The target was TsaE from Gammaproteobacteria, a protein needed to make the threonylcarbamoyladenosine modification of tRNA. The site was a mostly helical surface near its N-terminus, with hydrophobic side chains among charged and polar ones and loops along the edges.

Target sequence: MKIENELEMLQAGAVFAKGLRPGLLIFLIGDLGAGKTTFVRGVLRALGHVGAVKSPTYNIVEPYELDNQLFYHFDLYRVSDAEELEYMGIRDYLRTDTISFVEWPDKGEGILPVADVVINFTINGTKRVLEMVAK

The starting binder was a 119-residue nanobody: QVQLQESGGGLVQSGGSLRLSCAASRNILSFVVMGWYRQAPGNQRELVASIYGRGATDYVDSVKGRFTISRDIAENTVYLQMNSLNPEDTAVYYCKGLTYERGIVDEYWGKGTQVTVSS

In silico complex, binder last:
């Protein structure tokens, strides 16, 4: 899927939101500035979220509740040891009744379960390419 | 069969205003998102404004504060109010809609309407 600008990335998130179901774990893989947070913003806006959507780089996790569905947005960029996720209780966030988006999931290797969906973000100049793989 | 038809383009002086309309042949709430694209000569088509099924809107920076996307649900019409136009806004403007039904994403395009801004 070829993404020409930020607004198209938001639209891609909005379309993805239509396929969500409780319990999904979604990994967002790509370099800094590849559009991972913009994609999550598109998902949340499509579901009625009003307000900013920023990557929780320092707080690791940000919760959202929309239409009685609990969402978590993780950013593991600053995690240096995956066992930090164990100590924060990340397994308590990843339940069958929650939906979780994880940026930088490689930082949680060994602790994170297998994702239900992996989205690869590739930078191509001012454009982006998305590749979605269901597991 | 979904059809989108744009209207309201034309020639306008710099600093002027135009309102584009996009009439849809189906309920506009059935679209996940609708948007306006523009294509200037020699350039790729670019998305400039979006409106989602729940009414949220987004804009590219170059049109923020000058363009407003809106809709009339009863008339199945999406609008683009364009104010403070400059020659850089000269383009063919296209309406686009995205649907999602049972895992299938479909996109629909209008034929476009020309907007020409004279200096």
């Amino acid at each position: 899927m070829k993404i020409e600008n930020e607004l198209e990335m938001l639209q891609a998130g909005a379309v993805f939101a239509k396929g969500l179901r409780p319990g999904l774990l979604i990994f967002l893989i790509g370099d800094l500035g590849a559009g991972k947070t913009t994609f999550v913003r598109g998902v949340l806006r499509a579901l009625g979220h009003v307000g900013a959507v920023k990557s929780p780089t320092y707080n690791i996790v940000e919760p959202y509740e929309l239409d009685n569905q609990l969402f978590y947005h993780f950013d593991l960029y600053r995690v240096s040891d995956a066992e930090e996720l164990e100590y924060m209780g990340i397994r308590d966030y990843l339940r069958t009744d929650t939906i979780s988006f994880v940026e930088w999931p490689d930082k949680g290797e060994g602790i994170l379960p297998v994702a239900d969906v992996v989205i690869n973000f590739t930078i191509n100049g001012t454009k982006r390419v998305l590749e979605m793989v269901a597991k | 069969q979904v059809q989108l038809q744009e209207s309201g383009g034309g020639l306008v002086q710099s600093g002027g205003s135009l309102r584009l309309s996009c009439a849809a042949s189906r309920n506009i709430l059935s679209f996940v998102v609708m948007g306006w694209y523009r294509q200037a000569p020699g350039n790729q088509r670019e998305l400039v404004a979006s409106i989602y099924g729940r009414g949220a809107t987004d804009y590219v920076d170059s049109v923020k504060g000058r363009f407003t996307i809106s809709r009339d649900i009863a008339e199945n019409t999406v609008y683009l109010q364009m104010n403070s136009l400059n020659p850089e806004d000269t383009a063919v403007y296209y309406c686009k809609g995205l649907t999602y039904e049972r895992g299938i994403v479909d996109e629909y395009w209008g034929k476009g309407t020309q907007v020409t801004v004279s200096s």

All structures and binding effects described here were computed, and none was measured. Numbering runs sequentially along each chain and follows no antibody scheme.

In the starting model, the nanobody's CDR1 and CDR3 lay against the target helix carrying Gln11, Val15 and Lys18. CDR2 formed salt bridges with target Arg45 and Asp67, while the framework met target Leu7, Glu8 and Lys127. Each trial applied one or two swaps to the best design so far, the incumbent.

In trial 1, V33L appeared to compromise predicted binding. Val33, in the binder's CDR1, had rested against target Gln11, and with leucine there the model could not place the nanobody confidently. Leucine is also hydrophobic but reaches farther, so the spot may have lacked room for it.

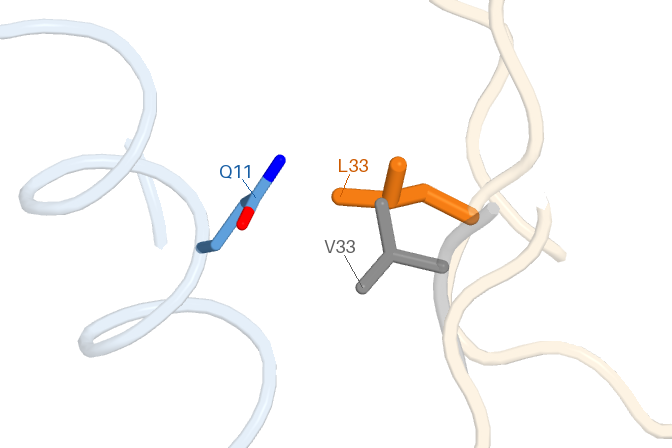
V33L beside target Gln11, with the old side chain in gray, the new one in orange and target residues in blue. In every panel, a dashed line is a polar contact in that particular model; the description keeps to bonds found in a majority of the models.

Trial 2 was V32Q: a worse binder, by prediction. The binder's Val32 had nestled among target Ala14, Val15 and Lys18, and the variant gave no reliable pose. A polar amide was plausibly a poor match for that largely nonpolar patch.

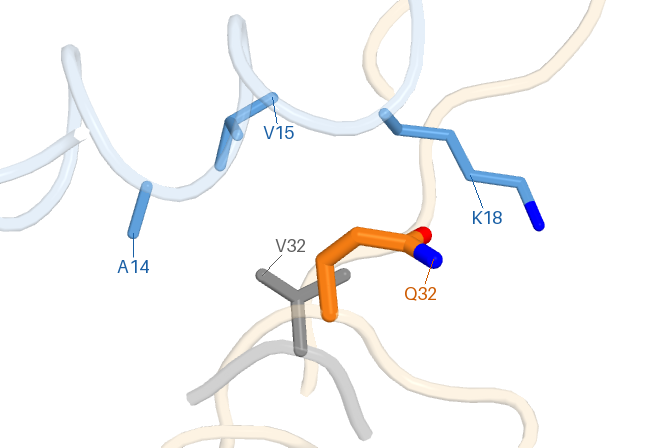
V32Q with target Ala14, Val15 and Lys18.

The R54W variant of trial 3 was built from the incumbent, still the starting design, and was predicted to be the weaker binder. In CDR2, Arg54 had formed a salt bridge with target Asp67, while leaning on target Leu47 and hydrogen bonding to its backbone. No dependable complex emerged with tryptophan, which is bulky and cannot supply the positive charge.

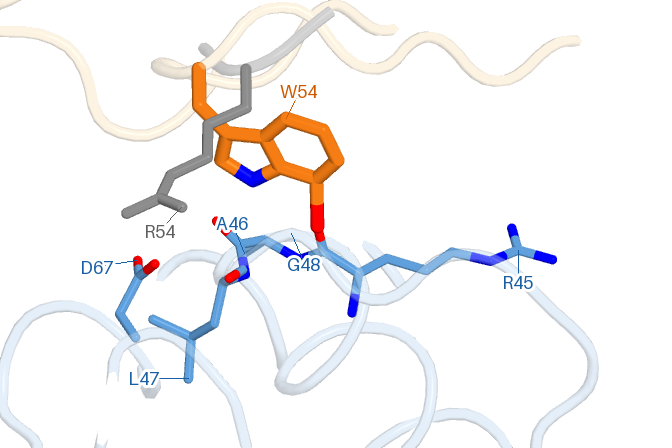
R54W near target Arg45, Ala46, Leu47, Gly48 and Asp67.

After S50R and Y52S in trial 4, the binder was expected to lose affinity relative to the incumbent. Both positions are in CDR2, where Ser50 had hydrogen bonded to target Gln11 and Tyr52 had covered target Ala14. The variant's placement was uncertain. Crowding by arginine or removal of the aromatic ring could each have been responsible.

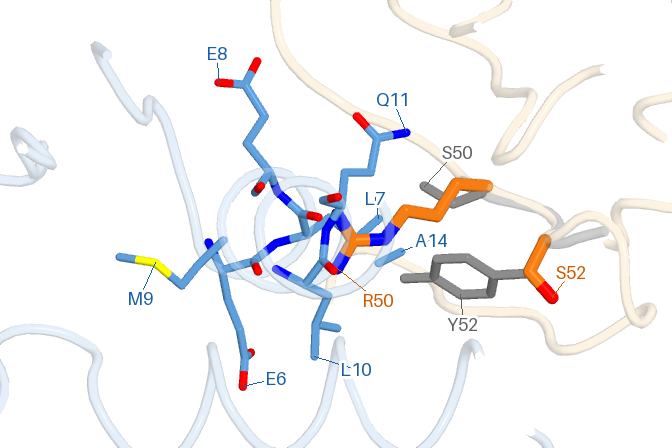
S50R and Y52S laid onto the earlier design's pose, with target residues including Leu7, Leu10, Gln11 and Ala14.

In trial 5, A56L with E101D appeared to boost modelled binding, and both swaps were carried forward. Ala56 in CDR2 had made no lasting contact, whereas leucine reached target Arg45, Gly48 and Val50. Position 101 in CDR3 had no steady partner with either acid. The added nonpolar packing was the likelier explanation, although this trial did not separate the swaps.

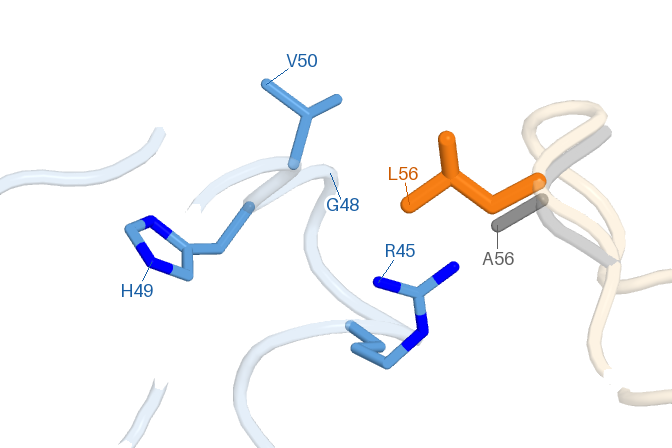
A56L with target Arg45, Gly48, His49 and Val50.

Trial 6 paired D58M with Y100M: a far worse binder in the prediction. Asp58 in CDR2 had lain against target Leu7, Leu10 and Arg45, forming a salt bridge with the arginine. Tyr100 in CDR3 had rested on target Lys18 and Gly19. The methionines removed a charge and a ring together, and the model settled on no convincing arrangement.

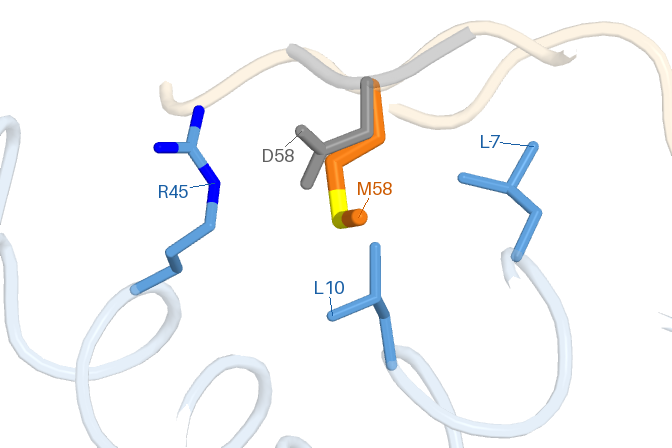
D58M laid onto the earlier design's pose, beside target Leu7, Leu10 and Arg45.

For trial 7, the R54K variant was built from the incumbent. It was predicted to be much the stronger binder and took its place. The binder's Lys54 kept the salt bridge to target Asp67 and the packing against target Leu47, though this model lacked arginine's hydrogen bond to the Leu47 backbone. Alongside R54W, that suggested the positive charge was useful, but the contacts did not explain why lysine did so much better.

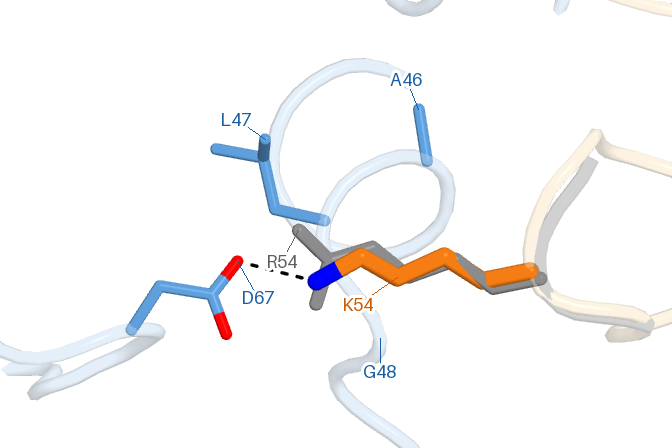
R54K with target Ala46, Leu47, Gly48 and Asp67.

After D58S in trial 8, the binder showed a large loss in computed affinity. This time the binder's Asp58 was changed alone, and that was enough to leave the pose unresolved. Serine is polar but shorter and neutral, so the loss probably reflected the missing salt bridge to target Arg45, perhaps along with less contact at target Leu7 and Leu10.

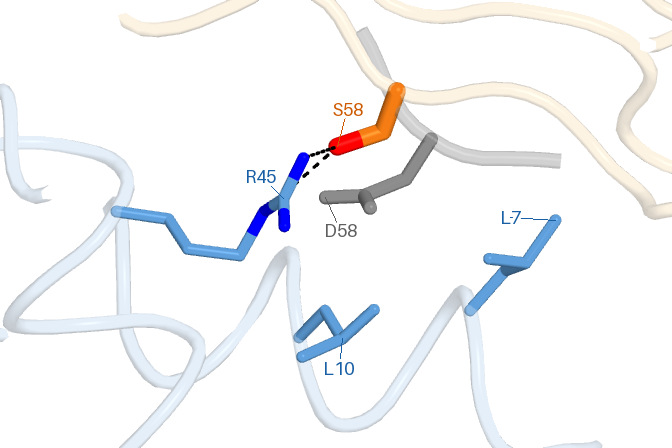
D58S with target Leu7, Leu10 and Arg45.

In trial 9, the CDR3 swaps Y100T and V105E appeared to compromise predicted binding severely. Tyr100 had lain against target Lys18, while threonine only grazed it and Val15. Glu105 still met target Val15, but put a charge against a hydrophobic side chain. Elsewhere, the binder's Tyr37 switched its hydrogen bond from target Glu8 to Gln11, and its Ser50 lost the bond to Gln11. Neither swap could be blamed alone.

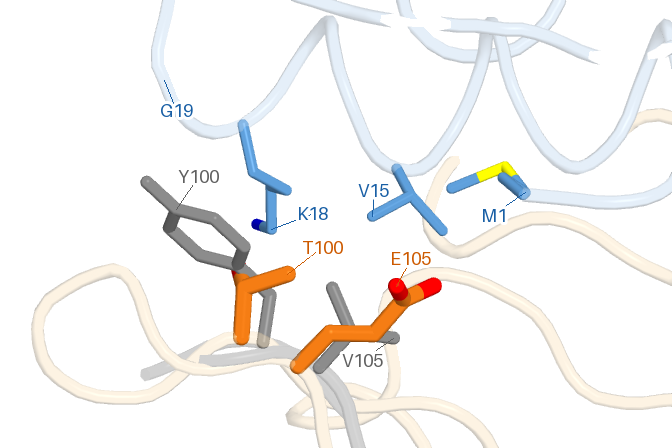
Y100T and V105E with target Met1, Val15, Lys18 and Gly19.

Trial 10 was Y52F: a far worse binder, as modelled. The binder's Tyr52 had sat against target Ala14 and Ala46, and removing just its hydroxyl left no trustworthy pose. That hydroxyl had shown no hydrogen bond to the target in the incumbent, so the contacts did not account for so large an effect.

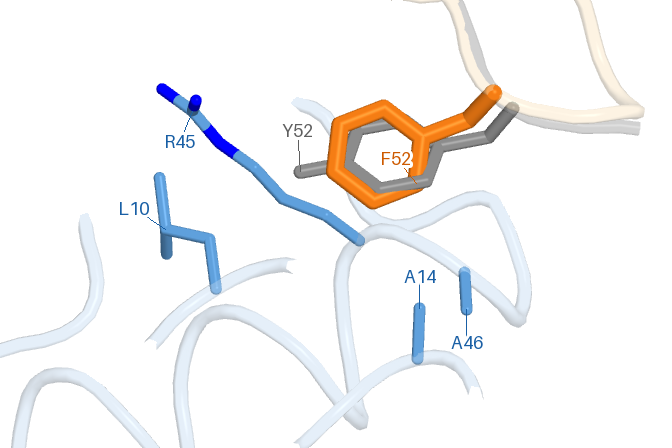
Y52F among target Leu10, Ala14, Arg45 and Ala46.

The variant in trial 11 added D58V and Y100W to the incumbent and was predicted to be the weaker binder by far. It could not be positioned with confidence. Valine gave up the binder's salt bridge to target Arg45, and tryptophan enlarged the ring that had met target Lys18. Given D58S, losing the aspartate may have sufficed, so this said little about tryptophan.

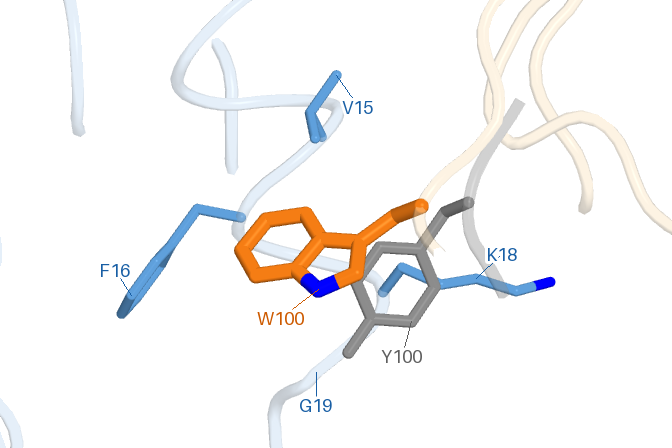
Y100W with target Val15, Phe16, Lys18 and Gly19.

After L56P and T57I in trial 12, predicted affinity fell below the incumbent's. Pro56 kept the contact with target Arg45 but no longer reached Gly48 or Val50. The backbone of the binder's Thr57 had hydrogen bonded to target Arg45, whereas Ile57 made no steady contact. The binder's Tyr52 and Tyr100 picked up contacts, but its framework Leu47 lost those with target Asn5, Glu8 and Gln11. Proline restricts the backbone and may have reshaped CDR2.

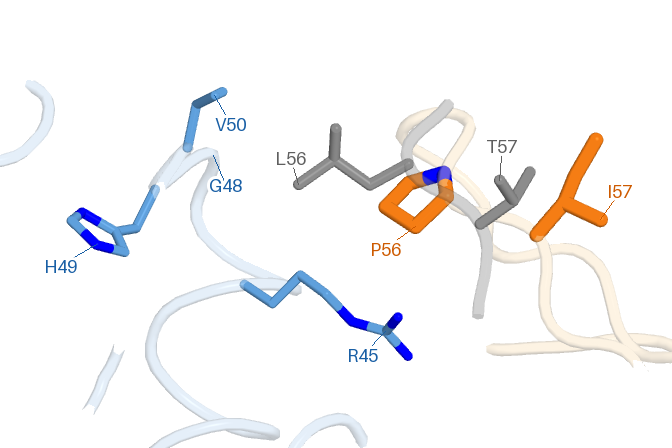
L56P and T57I with target Arg45, Gly48, His49 and Val50.

In trial 13, L56Q appeared to weaken modelled binding greatly. Where leucine had fitted against target Arg45, Gly48 and Val50, glutamine merely brushed Arg45, Gly48 and His49. The framework's hydrogen bonds to target Glu8 and Asn5 also disappeared. Since glutamine is roughly leucine's size, this single swap pointed to the value of nonpolar character at binder position 56.

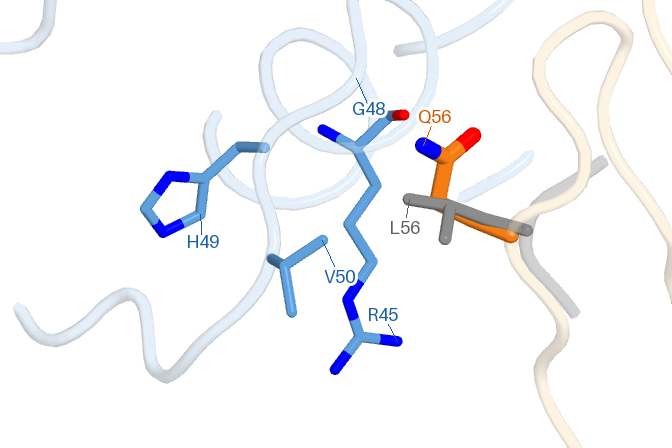
L56Q beside target Arg45, Gly48, His49 and Val50.

Trial 14 was D58N: a far worse predicted binder. Asparagine nearly matches aspartate in shape and can still hydrogen bond, yet the model found no reliable way to seat the nanobody. This was the clearest sign that binder position 58 needed its negative charge opposite target Arg45.

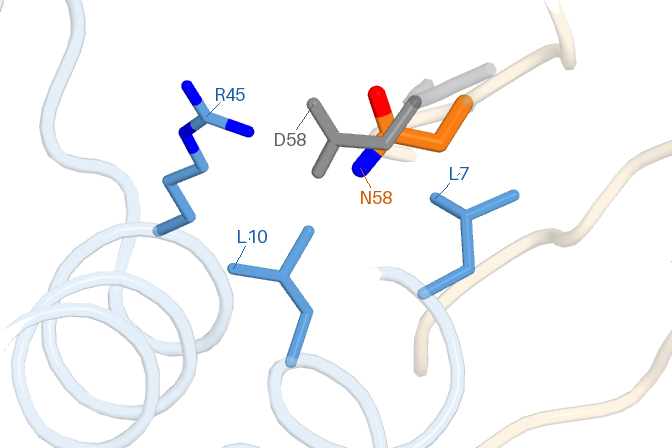
D58N beside target Leu7, Leu10 and Arg45.

Trial 15 built V32F and Y52W into the incumbent, giving much the weaker binder by prediction. Phe32 retained target Ala14 and Lys18 but lost Val15, while Trp52 spread beyond target Ala14 and Ala46 to Leu10 and Arg45. Around target Gln11, the binder's Tyr37 and Lys96 gained hydrogen bonds as its Val33 and Leu47 lost contact, and Tyr37 let go of target Glu8. The larger rings may have displaced their neighbours, outweighing the new contacts.

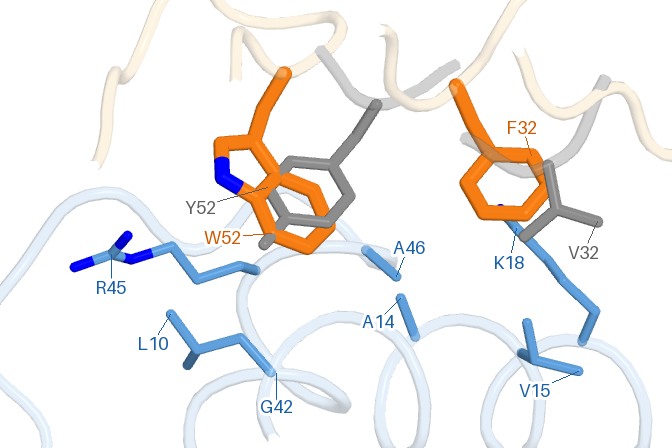
Y52W and V32F with target Leu10, Ala14, Val15, Lys18, Gly42, Arg45 and Ala46.

After K96R and Y100W in trial 16, the binder was expected to lose a great deal of affinity. Locally, both CDR3 swaps added contact: Arg96 hydrogen bonded to target Gln11, which lysine had hardly reached, and Trp100 covered target Gly19 as well as Lys18. However, the binder's Leu47 lost touch with target Asn5 and Glu8, and its Asp58 with target Leu10. Extra bulk on one side may have loosened the other.

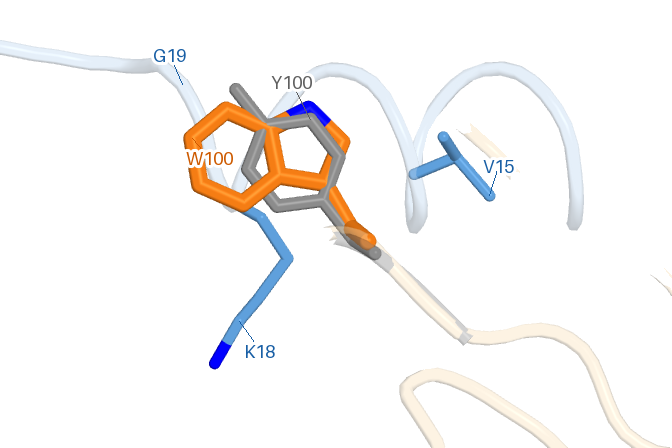
Y100W beside target Val15, Lys18 and Gly19.

In trial 17, S50L appeared to boost predicted binding greatly, and the variant became the incumbent. The swap exchanged serine's hydrogen bond to target Gln11 for packing against target Leu7, Leu10 and Gln11. The binder's Tyr37 now supplied a hydrogen bond to Gln11 and its Tyr52 reached target Arg45, although its Val32, Val33 and Asp58 each gave up some packing. The likely benefit was covering the target's leucines while Gln11 still had a polar partner.

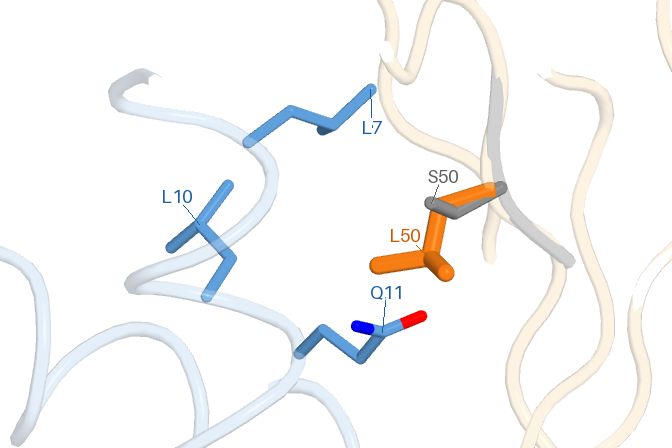
S50L with target Leu7, Leu10 and Gln11.

Trial 18 combined L56H and K96T: a worse binder, as computed. His56 kept target Gly48 and Val50 and added a hydrogen bond to the Gly48 backbone, but lost the packing on Arg45. Thr96 dropped lysine's faint contact with target Gln11. The binder's Leu98 gained target Val15, but its Leu50 slipped off target Leu10, and the hydrogen bonds from its Tyr37 to Gln11 and its Thr57 to Arg45 vanished. The gains apparently did not repay those losses, and the swaps' separate shares were unknown.

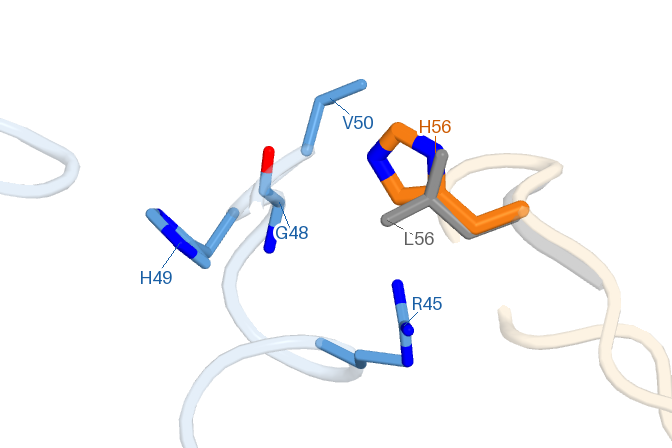
L56H with target Arg45, Gly48, His49 and Val50.

The best design overall came from trial 17 and carried S50L, R54K, A56L and E101D. It was predicted to bind far better than the start, with a confidently modelled interface.

Final sequence: QVQLQESGGGLVQSGGSLRLSCAASRNILSFVVMGWYRQAPGNQRELVALIYGKGLTDYVDSVKGRFTISRDIAENTVYLQMNSLNPEDTAVYYCKGLTYDRGIVDEYWGKGTQVTVSS

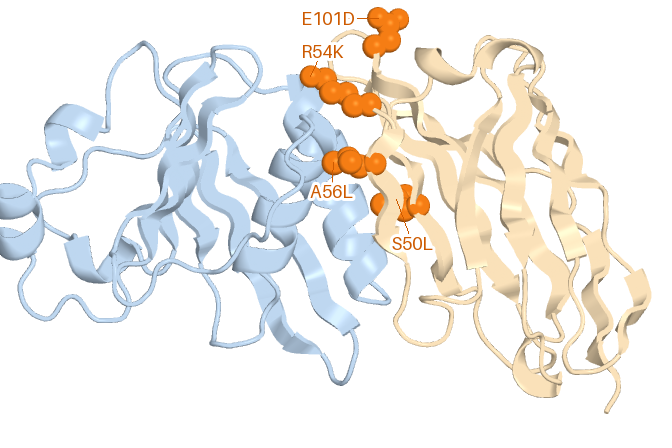
The whole final complex, with the target in pale blue, the binder in pale orange and the side chains that differ from the start as orange spheres.

Against this target, the predictions favored a binder whose CDR2 combined complementary charges with aliphatic packing. That meant aspartate at 58 facing target Arg45, and a positive residue at 54 facing target Asp67, with lysine well ahead of arginine. It also meant leucine at 50 over target Leu7 and Leu10, leucine at 56 against target Arg45, Gly48 and Val50, and tyrosine at 52, hydroxyl included. E101D came along without evidence of a contribution of its own.

Around that core, the favored design kept valines at 32 and 33, with framework Tyr37, Gln44, Leu47 and Val60 supplying contacts that no swap tested directly. Its Tyr100 and Val105 stayed on target Lys18 and Val15, though they were only ever changed in double swaps. The predictions argued against neutralizing either CDR2 charge, putting polar side chains at 32 or 56, and enlarging residues that already packed against the target, even when the larger side chain made new contacts.